A tryptophan in a loop is the most distinctive residue of this site on a bacterial DUF4174 domain-containing protein. Nearby runs a helix that carries a proline, a methionine, several charged side chains and a phenylalanine.

Target sequence: MVGLNSGQPQGTLDLATYNWKNRLLLVFAPREEDETYQNFMEKLQGQEDEITDRDLIIFSIFESGESRLRDSSIDQHSAASLRNRFSIQPGQFIVVLVGKGGGEKLRRKSEVELKEIFSLIDSMPMRQREMRERSVFQLH

Starting binder, a 94-residue miniprotein: MKSLEELEKEAEKEKKKFIKELEKYEEYYPGDPIMAEILEKIKNVPSDDPKEADMIYYFILERFPNVPKEVEKKLKKAYEKFLKAMLKVYKKLK

In silico complex, binder last:
């Protein structure tokens, strides 16, 4: 088995680096011009506070074109590796949620609502702790 | 009224008990490198840092959910005692 340090191509994105810190919303589409992708990303507009509050990072991962993490490019090799890891077929639009523990929590085609995503995140043990952190540690 | 030193010793005692229960929990995820990372993190949690311990505990629940309910309950009980002891140290330092 090849790890990050031996035989791994430079620039390969390792999602494990987000463990403990971030939840990941992986938006897979054939290309940026895909209508389902554009409609989904439009729904994210105005939700920046809700996204940030949940430590959620949005990935746009395309079959062709420039994949990205927020405003940063994801190299073609990393994008292809992620598509293979999550078994994304050519032409598919798929949304995947990965928790802070690194596990896949949700996988949806074109029917996902942000409210469903946020509700699922809010049910997770790490999120429950985050929402209660102030009351537990305000004893001074 | 207990001294800071006494409270720190109690927190260390409860940490050791929590680690023992975590080792039993670990048996359901043998050889998992994330579990090894967690054991190292918990061993190094200072007695006055209940926030770090709390984060680690909830990470365990989220990352390693597939254990029998009685195993989870034993870990939870050990964690609650550990947290309570650490909160006493934390409050003493305020």
């Amino acid at each position: 088995m090849v790890g990050l340090n031996s035989g791994q191509p430079q620039g390969t994105l390792d999602l494990a680096t987000y463990n403990w810190k971030n939840r990941l919303l992986l938006v897979f589409a054939p290309r940026e011009e895909d209508e389902t992708y554009q409609n989904f990303m439009e729904k994210l507009q105005g939700q920046e506070d809700e996204i940030t509050d949940r430590d959620l990072i949005i990935f746009s991962i395309f079959e062709s074109g420039e994949s990205r993490l927020r405003d940063s490019s994801i190299d073609q090799h990393s994008a292809a590796s992620l598509r293979n890891r999550f078994s994304i077929q050519p032409g598919q639009f798929i949304v995947v949620l990965v928790g802070k523990g690194g596990g896949e929590k949700l996988r949806r085609k074109s029917e996902v609502e942000l409210k469903e995503i946020f509700s699922l995140i809010d049910s997770m043990p790490m999120r429950q702790r985050e929402m209660r952190e102030r009351s537990v540690f305000q004893l001074h | 009224m207990k001294s800071l030193e006494e409270l720190e010793k109690e927190a260390e005692k409860e940490k050791k008990k929590f680690i023992k229960e975590l080792e039993k929990y670990e048996e359901y995820y043998p050889g998992d490198p994330i579990m090894a990372e967690i054991l190292e993190k918990i061993k190094n949690v200072p007695s006055d840092d209940p926030k770090e311990a709390d984060m680690i505990y909830y990470f365990i629940l989220e990352r390693f959910p597939n254990v029998p309910k009685e195993v989870e309950k034993k870990l939870k009980k050990a964690y609650e005692k550990f947290l309570k002891a650490m909160l006493k140290v934390y409050k003493k330092l305020k």

The binder's third helix lay across the site, reaching from target W20 past P125, M126 and R129 to F137. Its second helix also touched W20, and its fourth touched F137. All structures and outcomes here are model predictions, and none has been checked by experiment. Mutations always refer to the binder, and each variant was built from, and compared with, the best design so far.

## Variant 1: M55R/L83F

Binder M55, in helix 3, rested against target W20 and R129, while L83, in helix 4, touched F137. The variant scored about level with the starting design, which was retained. F83 still met F137, but R55 reached only R129, and binder E37 lost its hydrogen bond to W20.

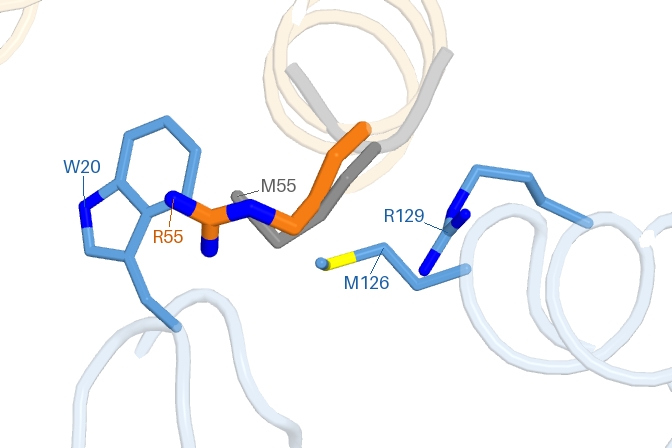
M55R near target W20, M126 and R129, with the old side chain gray, the new one orange and target residues blue. Throughout, dashed lines are the polar contacts of just the one model drawn; the text counts only contacts that most of the models share.

## Variant 2: K76A/L83F

L83F was now paired with a mutation of K76, a helix 4 residue with no lasting target contact. The calculation favored this pair, and it was carried forward. F83 touched target R132 as well as F137, and binder E80 formed a salt bridge with R132. At W20, binder E62 and R63 took over from helix 2. An aromatic ring may suit the flat groups of arginine and phenylalanine, though neither mutation was tried alone.

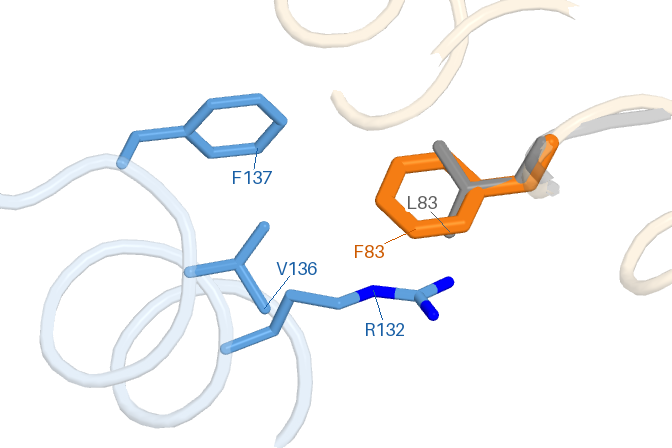
L83F beside target R132, V136 and F137, with the old binder overlaid on the new pose.

## Variant 3: E62V/Y79Q

Binder E62, in helix 3, touched target W20, P125 and M126, formed a salt bridge with K105 and hydrogen-bonded to the M126 backbone. Y79 only grazed R132. The variant scored far below the best design so far and could not be placed reliably. Valine can make neither polar interaction, a plausible cause.

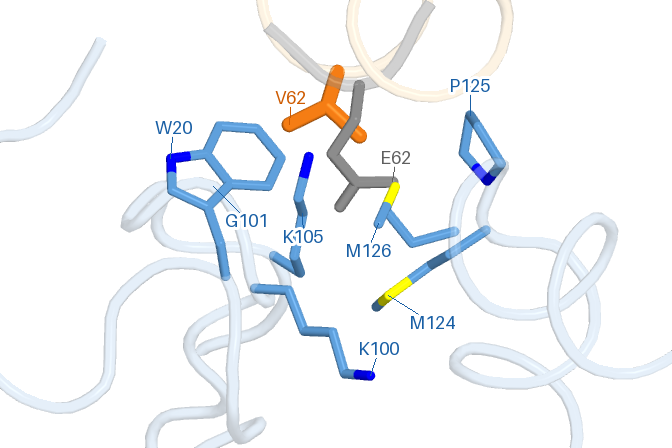
E62V, overlaid on the earlier pose, near target W20, K105, P125 and M126.

## Variant 4: P30K/Y90W

Binder P30 sat in a loop without steady target contact, and Y90, in helix 4, leaned on target F137. These mutations were predicted to improve binding and were kept. W90 stayed on F137, perhaps covering it better with its larger ring. Binder K51 gained a salt bridge to E133, while L87 left F137.

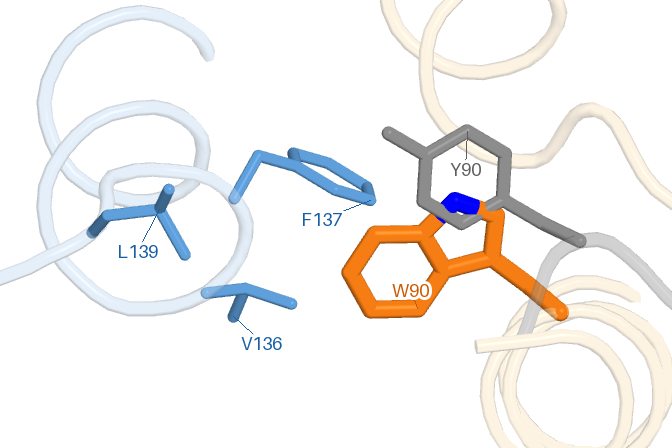
Y90W beside target V136, F137 and L139.

## Variant 5: K51V/W90Y

Binder K51, in helix 3, paired with target E133 and shared F137 with W90. The calculation strongly disfavored replacing them. Neither V51 nor Y90 held a steady contact, so the loss of charge pairing and of packing around F137 probably explains the drop.

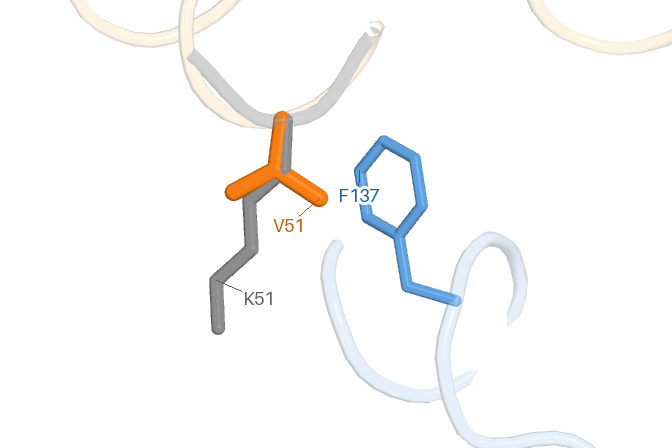
K51V near target F137, with the old binder overlaid on the new pose.

## Variant 6: D49N/K51R

Binder D49 was a loop residue with no persistent target contact, close to K51 and its partners, target E133 and F137. This variant scored above the best design so far and replaced it. R51 kept both interactions and also packed against E133. Arginine's broad, charged tip may fit here better than lysine's, although removing the charge at 49 could also have contributed.

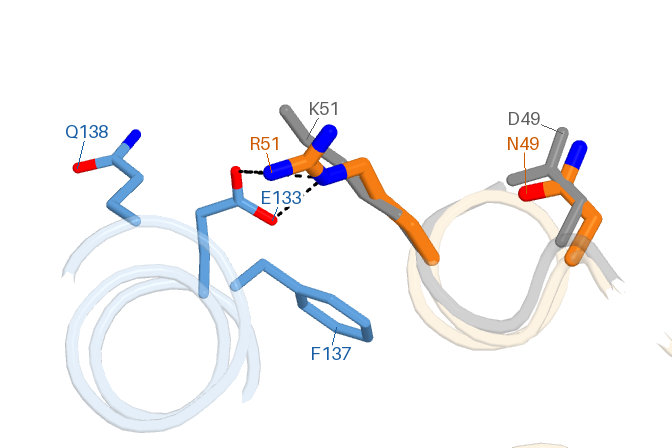
K51R and D49N near target E133, F137 and Q138.

## Variant 7: R51F/F59W

Binder R51 engaged target E133 and F137, while F59, further along helix 3, lay against W20. The pair was predicted to impair binding severely. W59 added contacts with G101 and M126, but F51 retained only F137, and binder P50 came off that ring. The extra packing apparently could not offset the lost salt bridge, or the tryptophan itself fitted poorly.

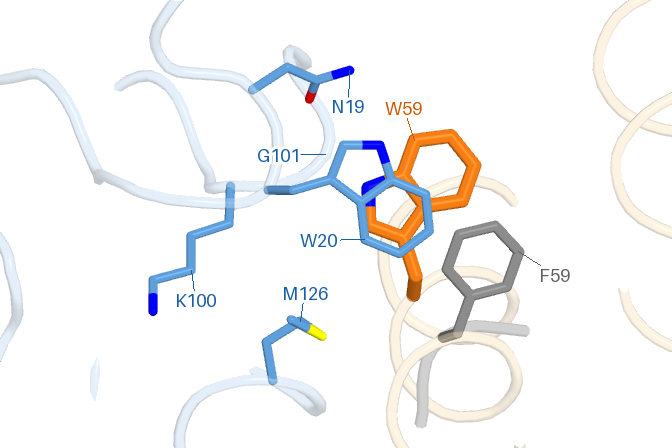
F59W among target N19, W20, K100, G101 and M126.

## Variant 8: Y58L/E80H

Binder Y58, in helix 3, spanned target P125, Q128 and R129, and E80 paired with R132. The variant was heavily disfavored, and no dependable pose emerged. Leucine lacks tyrosine's broad face and histidine lacks glutamate's negative charge, so either could be responsible.

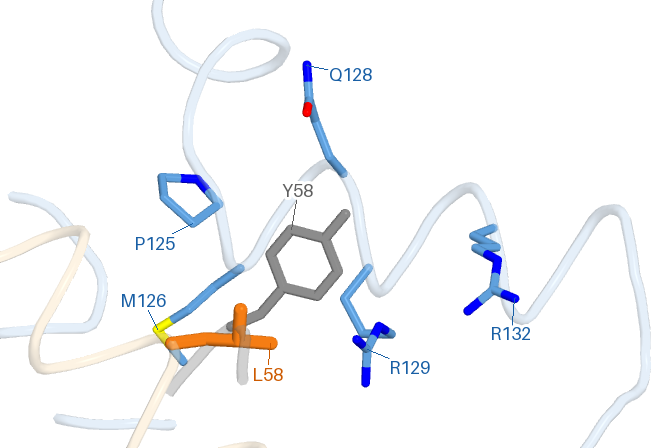
Y58L near target P125, M126, Q128, R129 and R132.

## Variant 9: E62A/L87K/K94L

Binder E62 was hydrogen-bonded to the target's M126 backbone, L87 touched V136, and the terminal K94 brushed H140. This combination scored far lower, with its placement uncertain. Alanine cannot accept that hydrogen bond, and lysine would put a charge beside a nonpolar valine; both may have hurt.

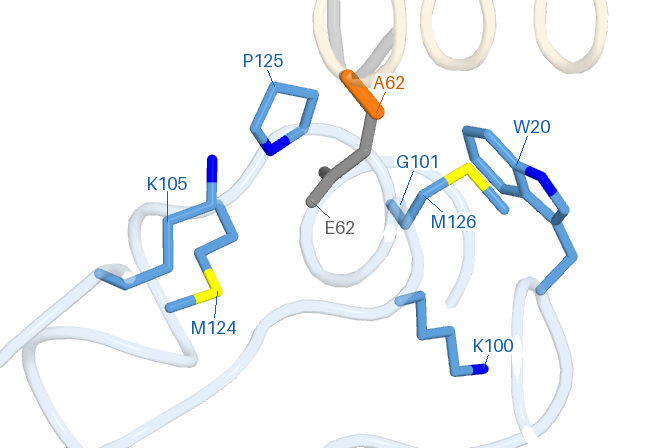
E62A, overlaid on the earlier pose, near target W20, P125 and M126.

## Variant 10: P50E/F59D

Binder P50, at the start of helix 3, touched target F137, and F59 touched W20. Predicted binding fell sharply, and the model found no convincing arrangement. Both mutations put an acid where a nonpolar residue had met an aromatic ring, likely making those surfaces costly to bury.

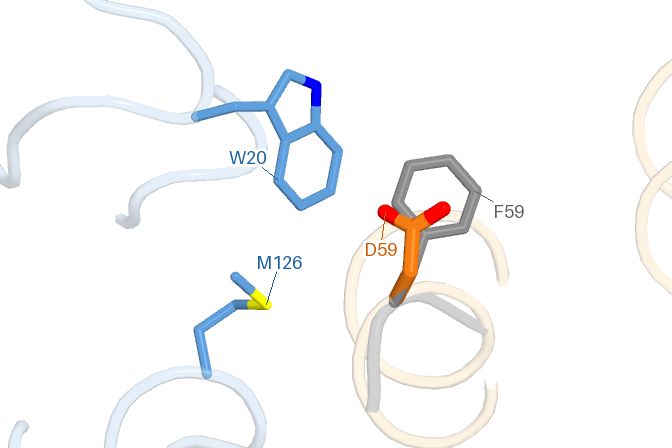
F59D, overlaid on the earlier pose, near target W20 and M126.

## Variant 11: M35V/I38N/M55R

Binder M35 and I38, in helix 2, had no stable target contact at this stage, and M55 touched only target R129. The calculation favored the combination, which became the best design so far. R55 stayed against R129, and V35 and N38 remained off the target. The contacts do not explain the gain, and M55R had earlier been part of a neutral variant.

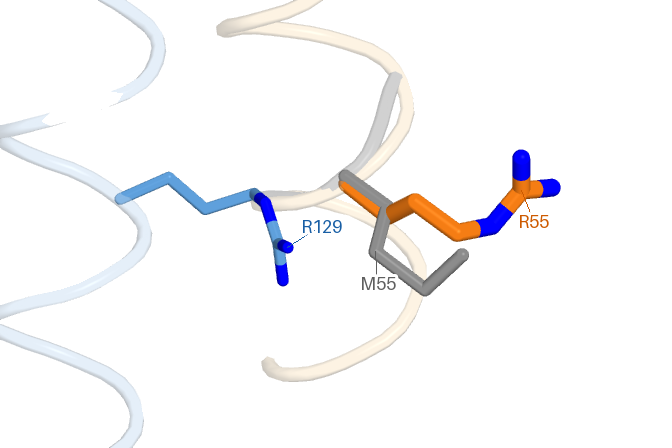
M55R beside target R129.

## Variant 12: F59L/F83W

Binder F59 met target W20, and F83 lay against R132 and F137. The variant scored well below the best design so far, by a large margin. L59 still touched W20 and W83 added V136, but binder L87 lost V136 and Y58 lost Q128. The bulkier ring may have displaced its neighbor, or leucine may cover W20 less well.

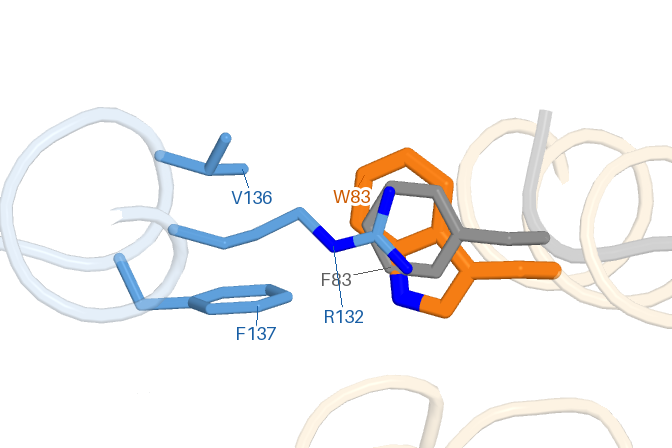
F83W beside target R132, V136 and F137.

## Variant 13: L61F/R63K

In helix 3, binder L61 touched target P125 and R63 touched W20. These mutations were predicted to weaken binding greatly. F61 and K63 kept the same partners, so the contacts leave the result unexplained.

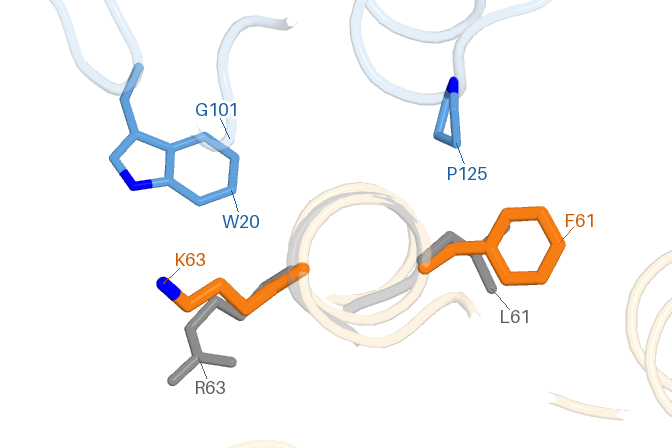
R63K and L61F near target W20, G101 and P125.

## Variant 14: R51F/L61I

Binder R51 now also hydrogen-bonded to the backbone of target F137, alongside its E133 salt bridge, and L61 rested on P125. The calculation strongly disfavored the variant and gave no trustworthy pose. Phenylalanine can supply neither polar interaction, which probably mattered, though isoleucine's different branching may have too.

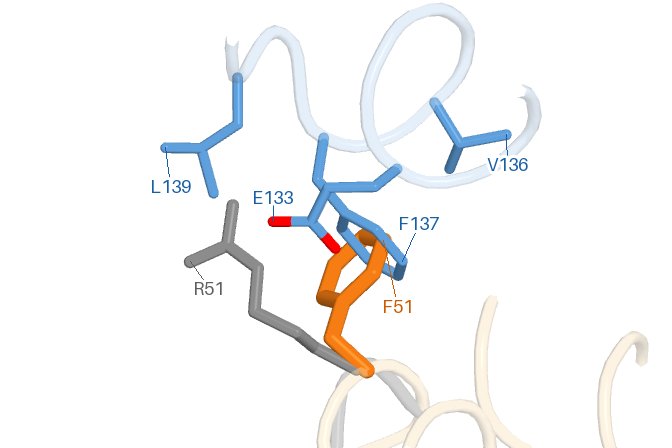
R51F, overlaid on the earlier pose, near target E133, V136, F137 and L139.

## Variant 15: Y58L/L61Q/Y79V

Binder Y58 and L61 both covered target P125, with Y58 extending to Q128 and R129; Y79 hardly reached R132. The result scored far below the best design so far and had no well-defined placement. A smaller residue at 58 and a polar one at 61 plausibly eroded the packing around the proline.

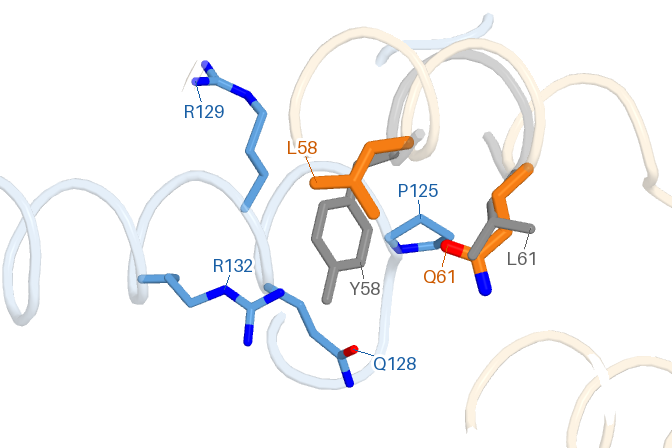
Y58L and L61Q, overlaid on the earlier pose, near target P125, Q128, R129 and R132.

## Variant 16: R51M/E62P/F83E

Binder R51 paired with target E133, E62 bonded to the M126 backbone, and F83 contacted R132 and F137. Replacing them was predicted to impair binding drastically, leaving the pose unresolved. The mutations removed polar anchors and an aromatic contact, and proline could distort helix 3, so no single cause stands out.

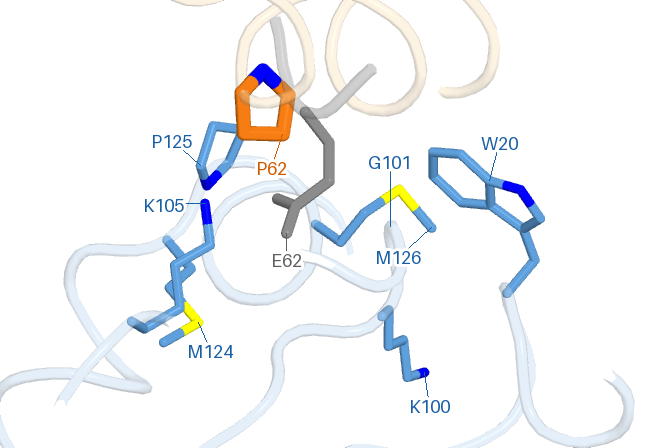
E62P, overlaid on the earlier pose, near target W20, P125 and M126.

## Variant 17: P50L/L61A

Binder P50 sat against target F137, and L61 against P125. This pair was heavily disfavored by the calculation. Both replacements kept their partners, but binder F83 lost F137 and L87 lost V136. Leucine at 50 may have nudged helix 4 away, while alanine offers P125 less surface.

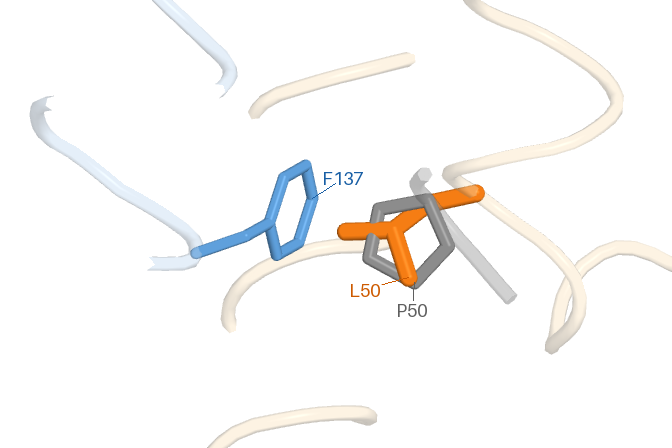
P50L beside target F137.

## Variant 18: Y58V/F83I

Binder Y58 lay across target P125, Q128 and R129, and F83 across R132 and F137. The variant scored far lower. V58 traded Q128 for M126, I83 lost F137, and binder E62 lost its backbone hydrogen bond. Smaller, branched side chains seem unable to hold the interface as the rings did.

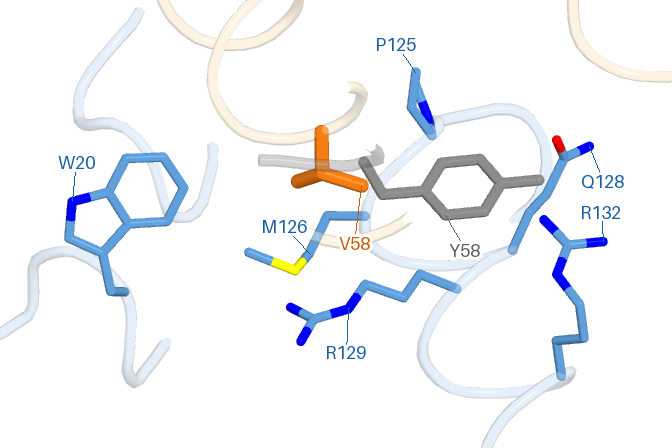
Y58V near target W20, P125, M126, Q128, R129 and R132.

The best design overall was variant 11, which scored far above the start and had a confidently predicted interface. It carried P30K, M35V, I38N, D49N, K51R, M55R, K76A, L83F and Y90W.

Final binder sequence: MKSLEELEKEAEKEKKKFIKELEKYEEYYKGDPIVAENLEKIKNVPSDNPREADRIYYFILERFPNVPKEVEKKLAKAYEKFFKAMLKVWKKLK

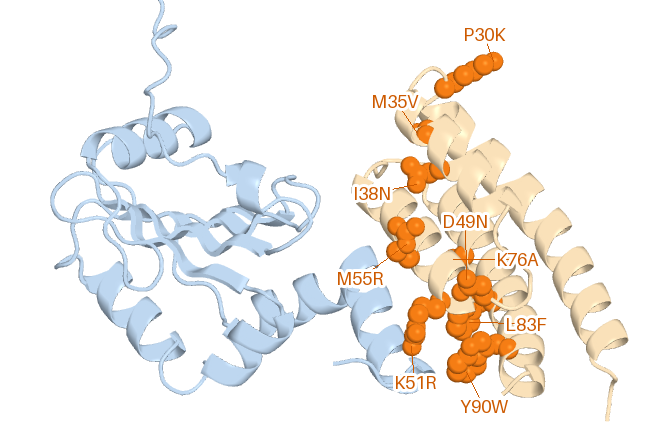
The final complex, with the target pale blue, the binder pale orange and side chains that differ from the start as orange spheres.

The predictions favor a binder that surrounds target F137 with P50 and aromatic rings at 83 and 90, with L87 against V136. They favor a long, positive residue at 51, here arginine, pairing with target E133, and acids at 54 and 80 facing R132. At the other end of the site, the preferred arrangement has Y58 and L61 over target P125, F59 and R63 against W20, and E62 hydrogen-bonded to the M126 backbone.

Because mutations always came in combinations, these preferences are inferences. The calculations argue against uncharged residues at 51 or 62, aliphatic residues at 58, and acids against the target's aromatic rings. Bulk alone was no guide: variants with tryptophan at 59 or 83, or phenylalanine at 61, scored far lower even though those residues kept or added contacts.